The target was 7,8-dihydroneopterin aldolase.

Target sequence: MDKIHVKGMKFYGYHGLYPEENKLGQRYIVHLTIETDLSKAGKTDHMDNSIDYGRIYEVTKEIVEGRARKLVEALAEDIASQLFHAFPTINGINVEIEKPEAPIPGQFDAVGVEIYRENPL

Starting nanobody, numbered sequentially along the chain: QVQLVETGGGLVQPGGSLKLSCAASGSNIRFYFMGWYRQAPGKQRELVATMSYRGGTYSEDSVKGRFTISRDNAKNTVYLQMNSLKPEDTAVYYCNAFDYGFGRERYWGQGTQVTVSS

The predicted pose of the binder on its target:
């Protein structure tokens, strides 16, 4: 399956179970791998047959910088769900969320989650 | 295992200032979210101010602009500078160290009384 990559999207959010996370916030890095057929866009050289990277970024930003979630797993699910809604031609989405500012300084580059979802439709 | 000892509480007139200190031993404060909580009689313990191990700070709206959290890593000590004190600030103030990384443990001091009264 052909793929679109949107890597290293940087956001600031207030997600988490603890008041310190909800009040201080922290940086989040989101990496997307989107499975979709790119052959028509490639053959026709028309943007109407592809998916705008800018729109993918805006949908993702709206979710990550929107209401706080308790779990990053829920954040990742919402990103996948909203992208399927916005772009019904997506076949599958890999969502990776990193928290590079985890409170274990010097021991990790980041902690986070990675999920894969197929289009439910 | 971090042990926390608060000092600097006392009786102060409205509009006055106090500086609370929280001396830590047994571990380095840079590995924790450090914070101050307070508990007024008959109320639940509430977050007043917190500081991340990278130095980002937060203060509750009711104390914002009046209370400042800070730290001295060399002395392994966290401070709460309290200015423009009001009777509503009367409470026992607790230092807290939160180990988010492992075990999600919270460590508390014994508290120091702050009383704002004429």
């Amino acid at each position: 399956m052909d793929k679109i990559h949107v890597k290293g999207m940087k956001f600031y959010g207030y997600h988490g179970l603890y008041p310190e996370e909800n009040k201080l916030g922290q940086r989040y890095i989101v990496h997307l791998t989107i499975e979709t057929d790119l052959s028509k866009a490639g053959k026709t050289d028309h943007m109407d047959n592809s998916i705008d990277y800018g729109r993918i970024y805006e949908v993702t930003k709206e979710i990550v910088e929107g209401r706080a979630r308790k779990l990053v797993e829920a954040l990742a699910e919402d990103i996948a769900s909203q992208l399927f809604h916005a772009f019904p031609t997506i076949n599958g989405i890999n969502v990776e969320i990193e928290k590079p500012e985890a409170p274990i300084p010097g021991q990790f580059d980041a902690v986070g989650v990675e999920i894969y979802r197929e289009n439910p439709l | 295992q971090v042990q926390l000892v608060e000092t600097g509480g006392g009786l102060v007139q409205p509009g006055g200032s106090l500086k609370l200190s929280c001396a830590a031993s047994g571990s380095n404060i840079r590995f924790y979210f450090m914070g101050w909580y307070r508990q007024a009689p008959g109320k639940q313990r509430e977050l007043v101010a917190t500081m991340s191990y990278r130095g980002g700070t937060y203060s509750e709206d009711s104390v914002k602009g009046r209370f400042t959290i800070s730290r001295d890593n060399a002395k392994n000590t966290v401070y709460l500078q309290m200015n423009s004190l009001k009777p509503e600030d009367t409470a026992v103030y607790y230092c807290n160290a939160f180990d988010y990384g492992f075990g999600r443990e919270r460590y508390w001091g014994q508290g120091t009384q702050v009383t704002v009264s004429s």

All structures and changes in binding described here were computed, not measured.

## Step 1: positions 58 and 106

Upon mutating the binder's tyrosine 58 to isoleucine and arginine 106 to methionine, the complex was predicted to form less readily. CDR2 lost an aromatic ring and CDR3 a positive charge. Neither this variant nor the starting design had a reliable placement on the target, so contacts could not explain the result.

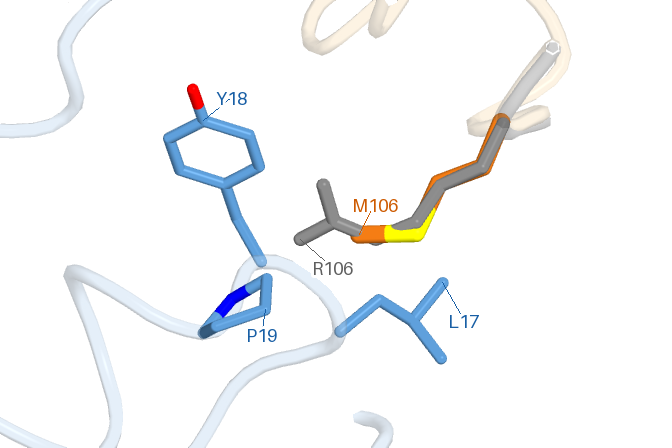
Arginine 106 to methionine near target Leu17, Tyr18 and Pro19, with the old binder laid onto the new pose (old side chain gray, new orange, target blue). Only one of the repeated predictions is pictured each time, with dashes for its possible hydrogen bonds; the description keeps to bonds found in a majority of the models.

## Step 2: positions 54 and 104

My read on arginine 54 to isoleucine and arginine 104 to histidine: probably a loss in predicted affinity. CDR2 and CDR3 each gave up a long, positive side chain, but the pose remained too uncertain to say whether charge mattered.

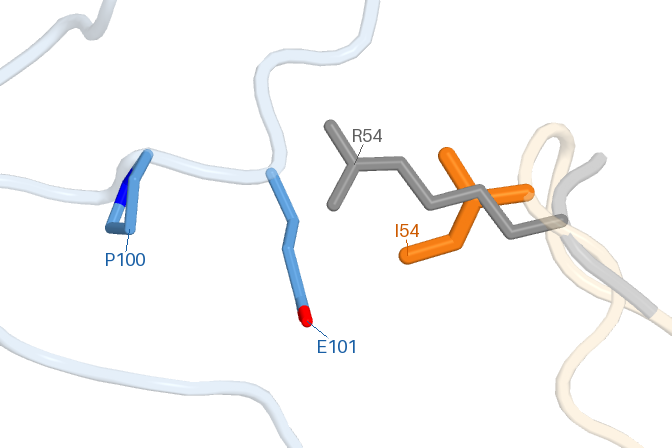
Arginine 54 to isoleucine, with target Pro100 and Glu101.

## Step 3: positions 33 and 53

Per the prediction, phenylalanine 33 to methionine and tyrosine 53 to lysine appeared to compromise binding. Flexible chains replaced rigid rings in CDR1 and CDR2, with no dependable contacts to interpret.

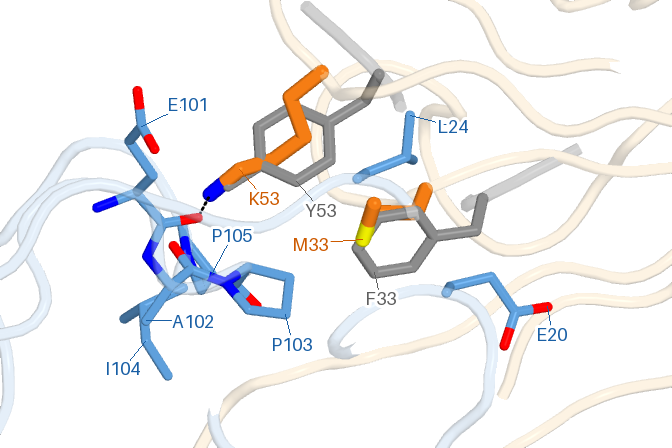
Tyrosine 53 to lysine and phenylalanine 33 to methionine, with target Glu20, Leu24 and Glu101 through Pro105.

## Step 4: positions 33 and 100

With phenylalanine 33 to leucine and tyrosine 100 to tryptophan, the binder was expected to associate less readily than the running best. A second nonaromatic replacement for binder Phe33 had fared poorly, although the larger ring in CDR3 could equally have been responsible.

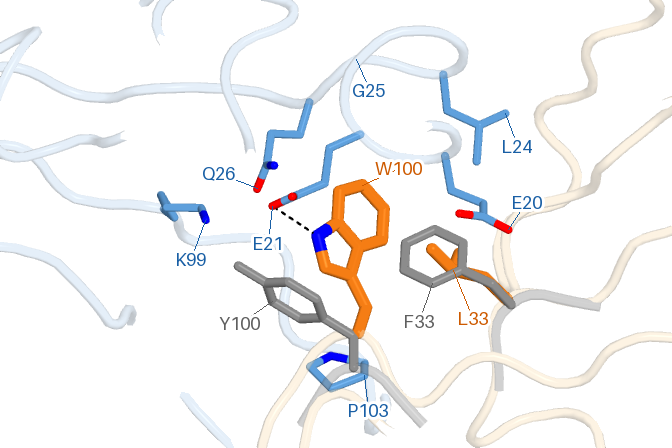
Tyrosine 100 to tryptophan and phenylalanine 33 to leucine, with target Glu20, Glu21, Leu24 and Pro103.

## Step 5: positions 57 and 100

After threonine 57 to serine and tyrosine 100 to valine, the modelled complex formed less readily. The first mutation removed a methyl group from CDR2, and the second put a short, branched side chain in CDR3. Where either sat against the target was unresolved.

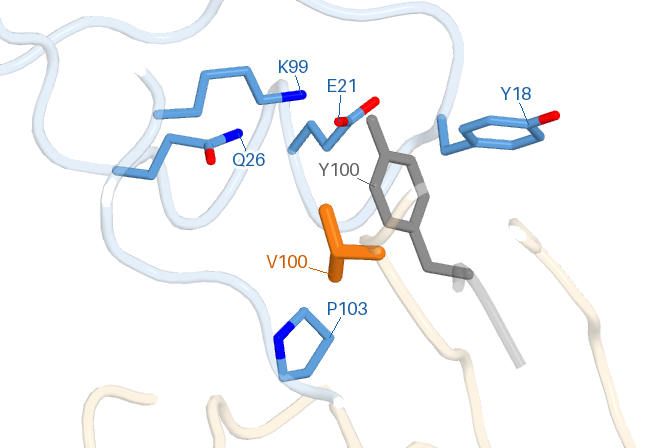
Tyrosine 100 to valine, with target Tyr18, Glu21, Lys99 and Pro103.

## Step 6: positions 53 and 58

For tyrosine 53 to phenylalanine and tyrosine 58 to asparagine, the prediction was a probable loss in affinity. CDR2 lost a hydroxyl at one site and exchanged a ring for a small amide at the other, and the effects could not be separated.

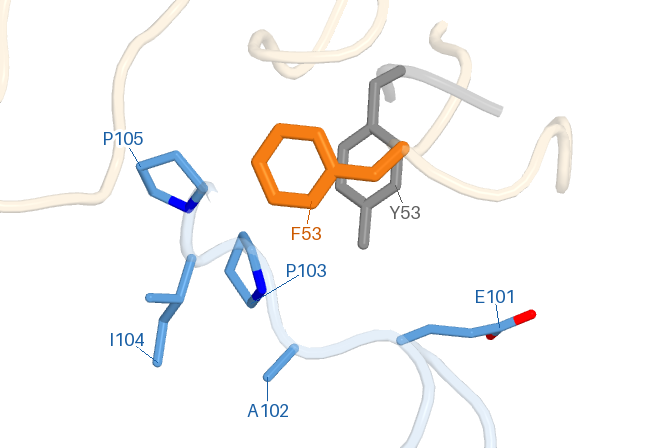
Tyrosine 53 to phenylalanine, with target Glu101 through Pro105.

## Step 7: positions 101 and 104

In the calculation, glycine 101 to leucine and arginine 104 to tyrosine appeared to be neutral for binding. CDR3 gained hydrophobic surface without settling into a clear pose, and the starting design remained the running best.

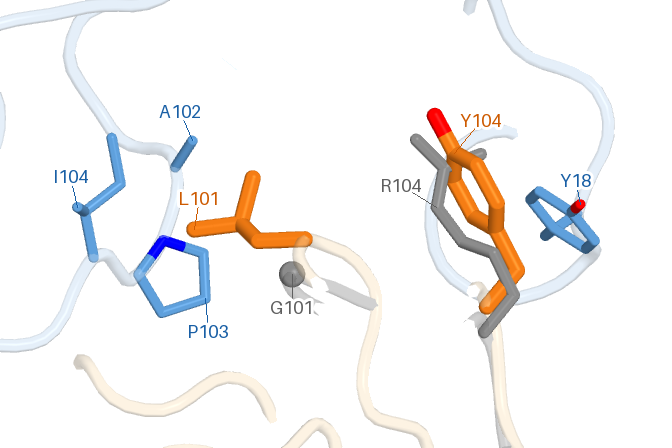
Glycine 101 to leucine and arginine 104 to tyrosine, with target Tyr18, Ala102, Pro103 and Ile104.

## Step 8: positions 31, 53 and 98

The variant with phenylalanine 31 to methionine, tyrosine 53 to phenylalanine and phenylalanine 98 to histidine was predicted to associate less readily than the running best. One aromatic residue changed in each CDR, and no trustworthy geometry showed which mattered.

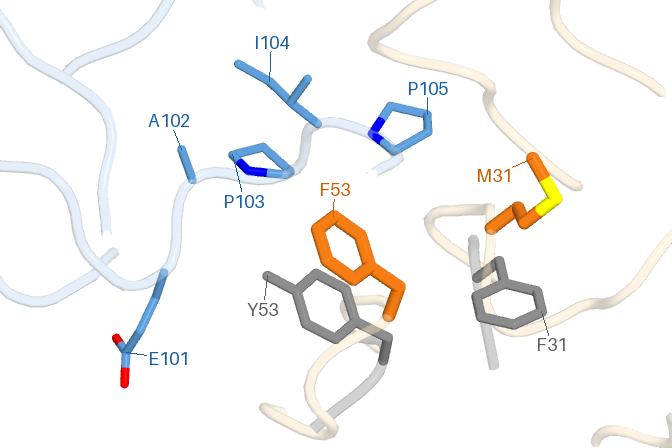
Tyrosine 53 to phenylalanine and phenylalanine 31 to methionine, with target Glu101 through Pro105.

## Step 9: positions 56, 58 and 102

Upon mutating glycine 56 to tyrosine, tyrosine 58 to glutamine and phenylalanine 102 to valine, the computed complex formed less readily. Aromatic bulk shifted within CDR2 and was removed from one CDR3 site. The binder's placement stayed ambiguous.

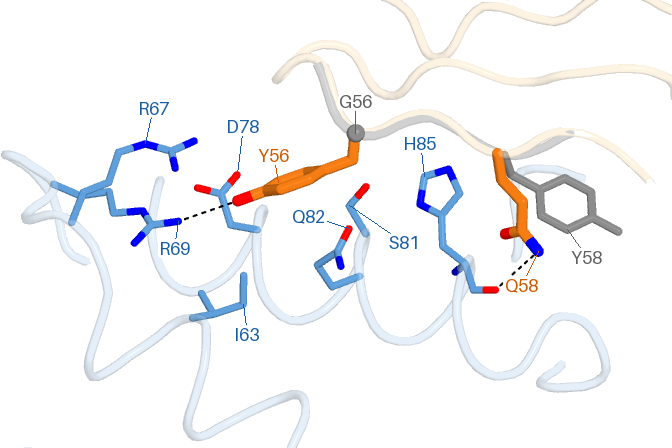
Glycine 56 to tyrosine and tyrosine 58 to glutamine near target Arg67, Arg69, Asp78 and His85, with the old binder laid onto the new pose.

## Step 10: positions 58 and 100

I read tyrosine 58 to arginine with tyrosine 100 to tryptophan as a likely loss in predicted affinity. Isoleucine, asparagine, glutamine and arginine at binder position 58 had all appeared in poorer designs. That suggested a use for the ring, though each came with other mutations. The starting design was still the running best.

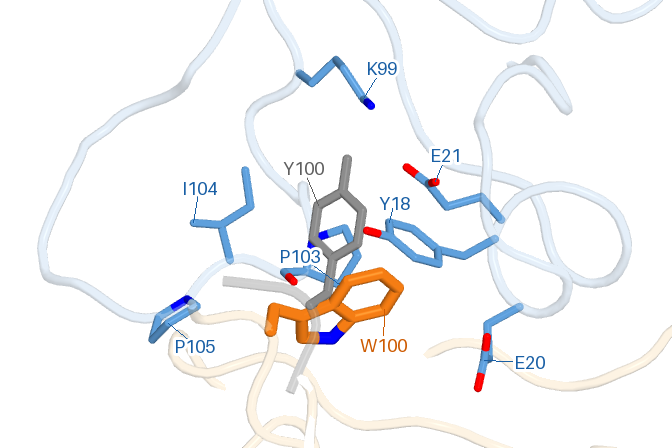
Tyrosine 100 to tryptophan, with target Tyr18, Glu21, Lys99 and Pro103.

## Step 11: positions 58 and 101

Per the model, tyrosine 58 to tryptophan and glycine 101 to isoleucine appeared to boost binding, and a well-defined pose emerged. In CDR2, Trp58 lay against the target's helical Lys23 and Leu24. In CDR3, Ile101 met the target's loop residues Pro103 and Ile104.

A broad indole can cover both a leucine and the hydrocarbon stem of a lysine, while isoleucine offers nonpolar surface that glycine lacks. Either or both could have anchored the binder, and the pair was carried forward.

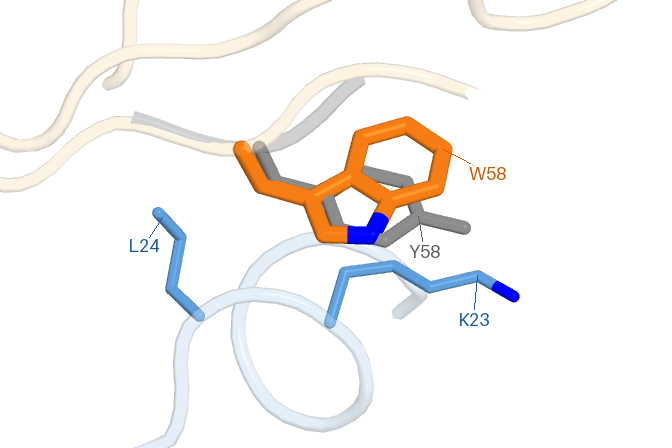
Tyrosine 58 to tryptophan, with target Lys23 and Leu24.

## Step 12: positions 99 and 104

With aspartate 99 to asparagine and arginine 104 to glutamate, both in CDR3, the binder was predicted to associate far more readily than the running best. Binder Asp99 had made no consistent contact, whereas Asn99 rested on target Pro103. Binder Glu104 kept the packing against target Tyr18 but lost the hydrogen bond that arginine had made to it. Elsewhere, binder Phe31 gained contact with target Pro105.

A neutral amide is generally easier to bury beside proline than a carboxylate, which may have helped. Still, the contacts only partly explained so large a gain. Both mutations were kept.

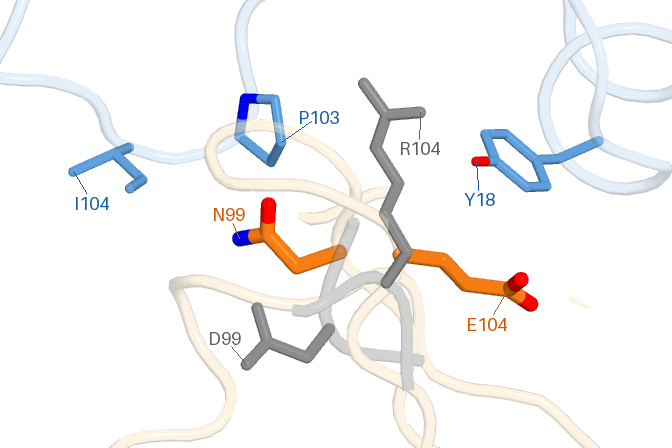
Arginine 104 to glutamate and aspartate 99 to asparagine, with target Tyr18, Pro103 and Ile104.

## Step 13: positions 52, 53 and 100

After serine 52 to lysine, tyrosine 53 to phenylalanine and tyrosine 100 to leucine, the modelled complex formed more readily. In CDR2, Ser52 had only grazed target Leu24. Lys52 packed against it, hydrogen-bonded to target Tyr12 and the Gly25 backbone, and formed a salt bridge with target Glu101. Binder Phe53 gave up tyrosine's packing and backbone hydrogen bonds at target Glu101 and Ala102, and lay along Pro103, Ile104 and Pro105.

In CDR3, Leu100 lost tyrosine's contact with target Glu21 and hydrogen bond to Lys99, but stayed against Tyr18 and Pro103 and added a backbone-to-backbone hydrogen bond with Pro103. Binder Phe98 also reached that proline, while binder Asn99 and Ile101 left it for Pro105. Binder Arg54 lost contact with target Glu101.

Lysine's reach and charge plausibly suited the polar groups beside the hydrophobic patch, though no mutation was isolated. All three entered the running best, including Phe53, which had featured in two poorer combinations.

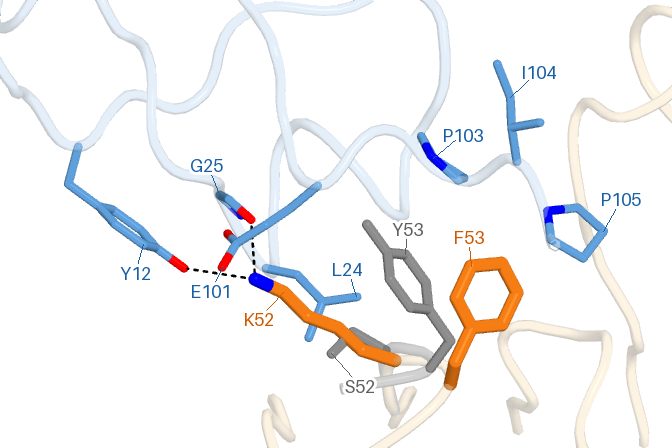
Tyrosine 53 to phenylalanine and serine 52 to lysine, with target Tyr12, Leu24, Gly25, Glu101 and Pro103 through Pro105.

## Step 14: positions 58, 98 and 106

My read on tryptophan 58 to tyrosine, phenylalanine 98 to glutamate and arginine 106 to leucine: probably a large loss in predicted affinity. The variant no longer had a reliable pose.

In the running best, Trp58 covered target Lys23 and Leu24, Phe98 touched target Tyr18, Glu20 and Pro103, and Arg106 formed a salt bridge with Glu20. Removing that positive partner while adding a carboxylate nearby could have made CDR3 repel the target glutamate. The smaller ring at position 58 may also have cost packing.

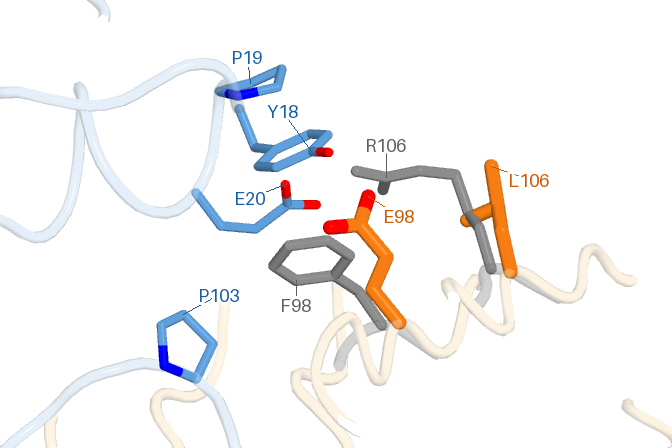
Phenylalanine 98 to glutamate and arginine 106 to leucine, laid onto the earlier design's pose, with target Tyr18, Pro19, Glu20 and Pro103.

## Step 15: positions 51, 56 and 98

Per the prediction, methionine 51 to arginine, glycine 56 to leucine and phenylalanine 98 to tyrosine appeared to compromise binding severely. The placement again became uncertain.

Binder Met51 and Gly56 had only brushed target Leu24, so added charge or bulk there might have disturbed CDR2's own shape. The new hydroxyl at position 98 might instead have fitted poorly among target Tyr18, Glu20 and Pro103. None of these mutations was kept.

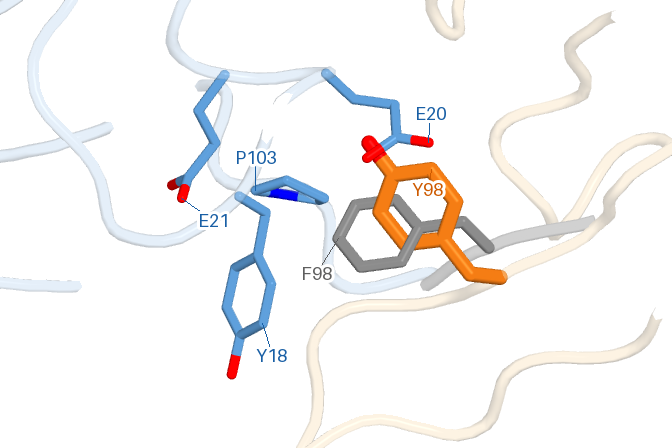
Phenylalanine 98 to tyrosine, laid onto the earlier design's pose, with target Tyr18, Glu20, Glu21 and Pro103.

## Step 16: positions 31, 50 and 53

The variant with phenylalanine 31 to histidine, threonine 50 to serine and phenylalanine 53 to tyrosine was expected to associate far less readily than the running best. Binder His31 still touched target Pro105. Ser50 retained threonine's contact with target Leu24 but lost the one with Glu20. Binder Tyr53 kept the packing along target Pro103 through Pro105 and added hydrogen bonds to the Pro103 and Ile104 backbone.

All three mutations made the surface more polar, so the cost of shedding water may have outweighed the new hydrogen bonds. The running best stood.

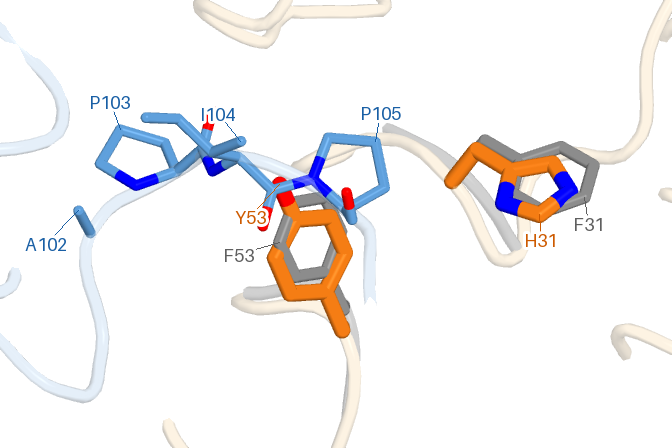
Phenylalanine 53 to tyrosine and phenylalanine 31 to histidine, with target Ala102 through Pro105.

## Step 17: positions 53 and 99

Upon mutating phenylalanine 53 to proline and asparagine 99 to glutamate, the complex was predicted to form far less readily, and its geometry was unresolved. Binder Phe53 had covered target Pro103 through Pro105, and binder Asn99 had touched Pro105. Proline removed the aromatic face and could have distorted CDR2, while glutamate returned a negative charge to a site facing nonpolar residues. Neither was carried forward.

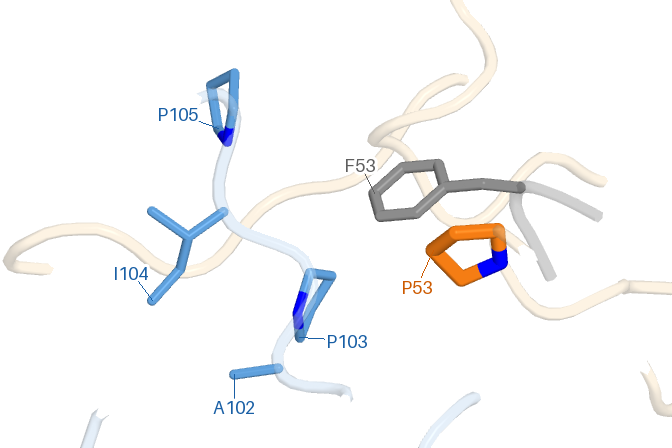
Phenylalanine 53 to proline, with target Ala102 through Pro105.

## Step 18: positions 53 and 100

For phenylalanine 53 to histidine and leucine 100 to valine, the calculation pointed to a large loss in affinity. Where Phe53 had packed along the target loop, His53 only skimmed Glu101, Ala102 and Pro103. Binder Val100 still met target Tyr18 and Pro103 but lacked leucine's backbone hydrogen bond.

The polar imidazole may have suited this loop poorly, and valine's branching close to the backbone may have shifted CDR3. The running best was unchanged.

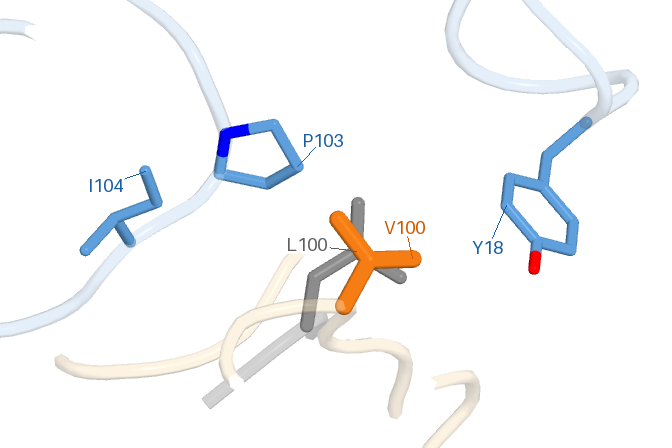
Leucine 100 to valine, with target Tyr18, Pro103 and Ile104.

## What the predictions favored

The best design overall came from step 13 and was predicted to bind far better than the start. It carried Lys52, Phe53, Trp58, Asn99, Leu100, Ile101 and Glu104.

Final sequence: QVQLVETGGGLVQPGGSLKLSCAASGSNIRFYFMGWYRQAPGKQRELVATMKFRGGTWSEDSVKGRFTISRDNAKNTVYLQMNSLKPEDTAVYYCNAFNLIFGEERYWGQGTQVTVSS

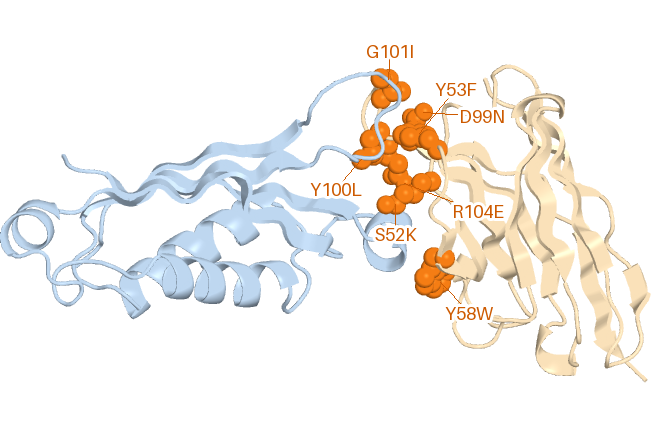
The whole final complex, with the target pale blue, the binder pale orange and side chains that differ from the start as orange spheres.

The predictions favored nonpolar coverage of two target patches. The Pro103 to Pro105 loop took the binder's aromatic Phe31 and Phe53, aliphatic Leu100 and Ile101, and neutral Asn99, with Leu100 also pairing through its backbone. The helical surface from Pro19 to Leu24 took the binder's broad Trp58 ring, Thr50 and framework Leu47. Binder Phe33 and Phe98 spanned both patches, and target Tyr18 lay against binder Phe98, Leu100 and Glu104.

The favored design also gave two target glutamates long, positive partners: binder Lys52 for Glu101, and binder Arg106 for Glu20, which also hydrogen-bonded to framework Tyr37.

Because mutations always came in groups, the preference at any single position remained an inference. The predictions argued against more polar rings at binder positions 31, 53 and 98, proline at 53, smaller side chains at 58, acids at 98 or 99, valine at 100 and loss of the charge at 106. They favored keeping the packing surface hydrophobic and placing positive charge where the target offered a carboxylate to meet it.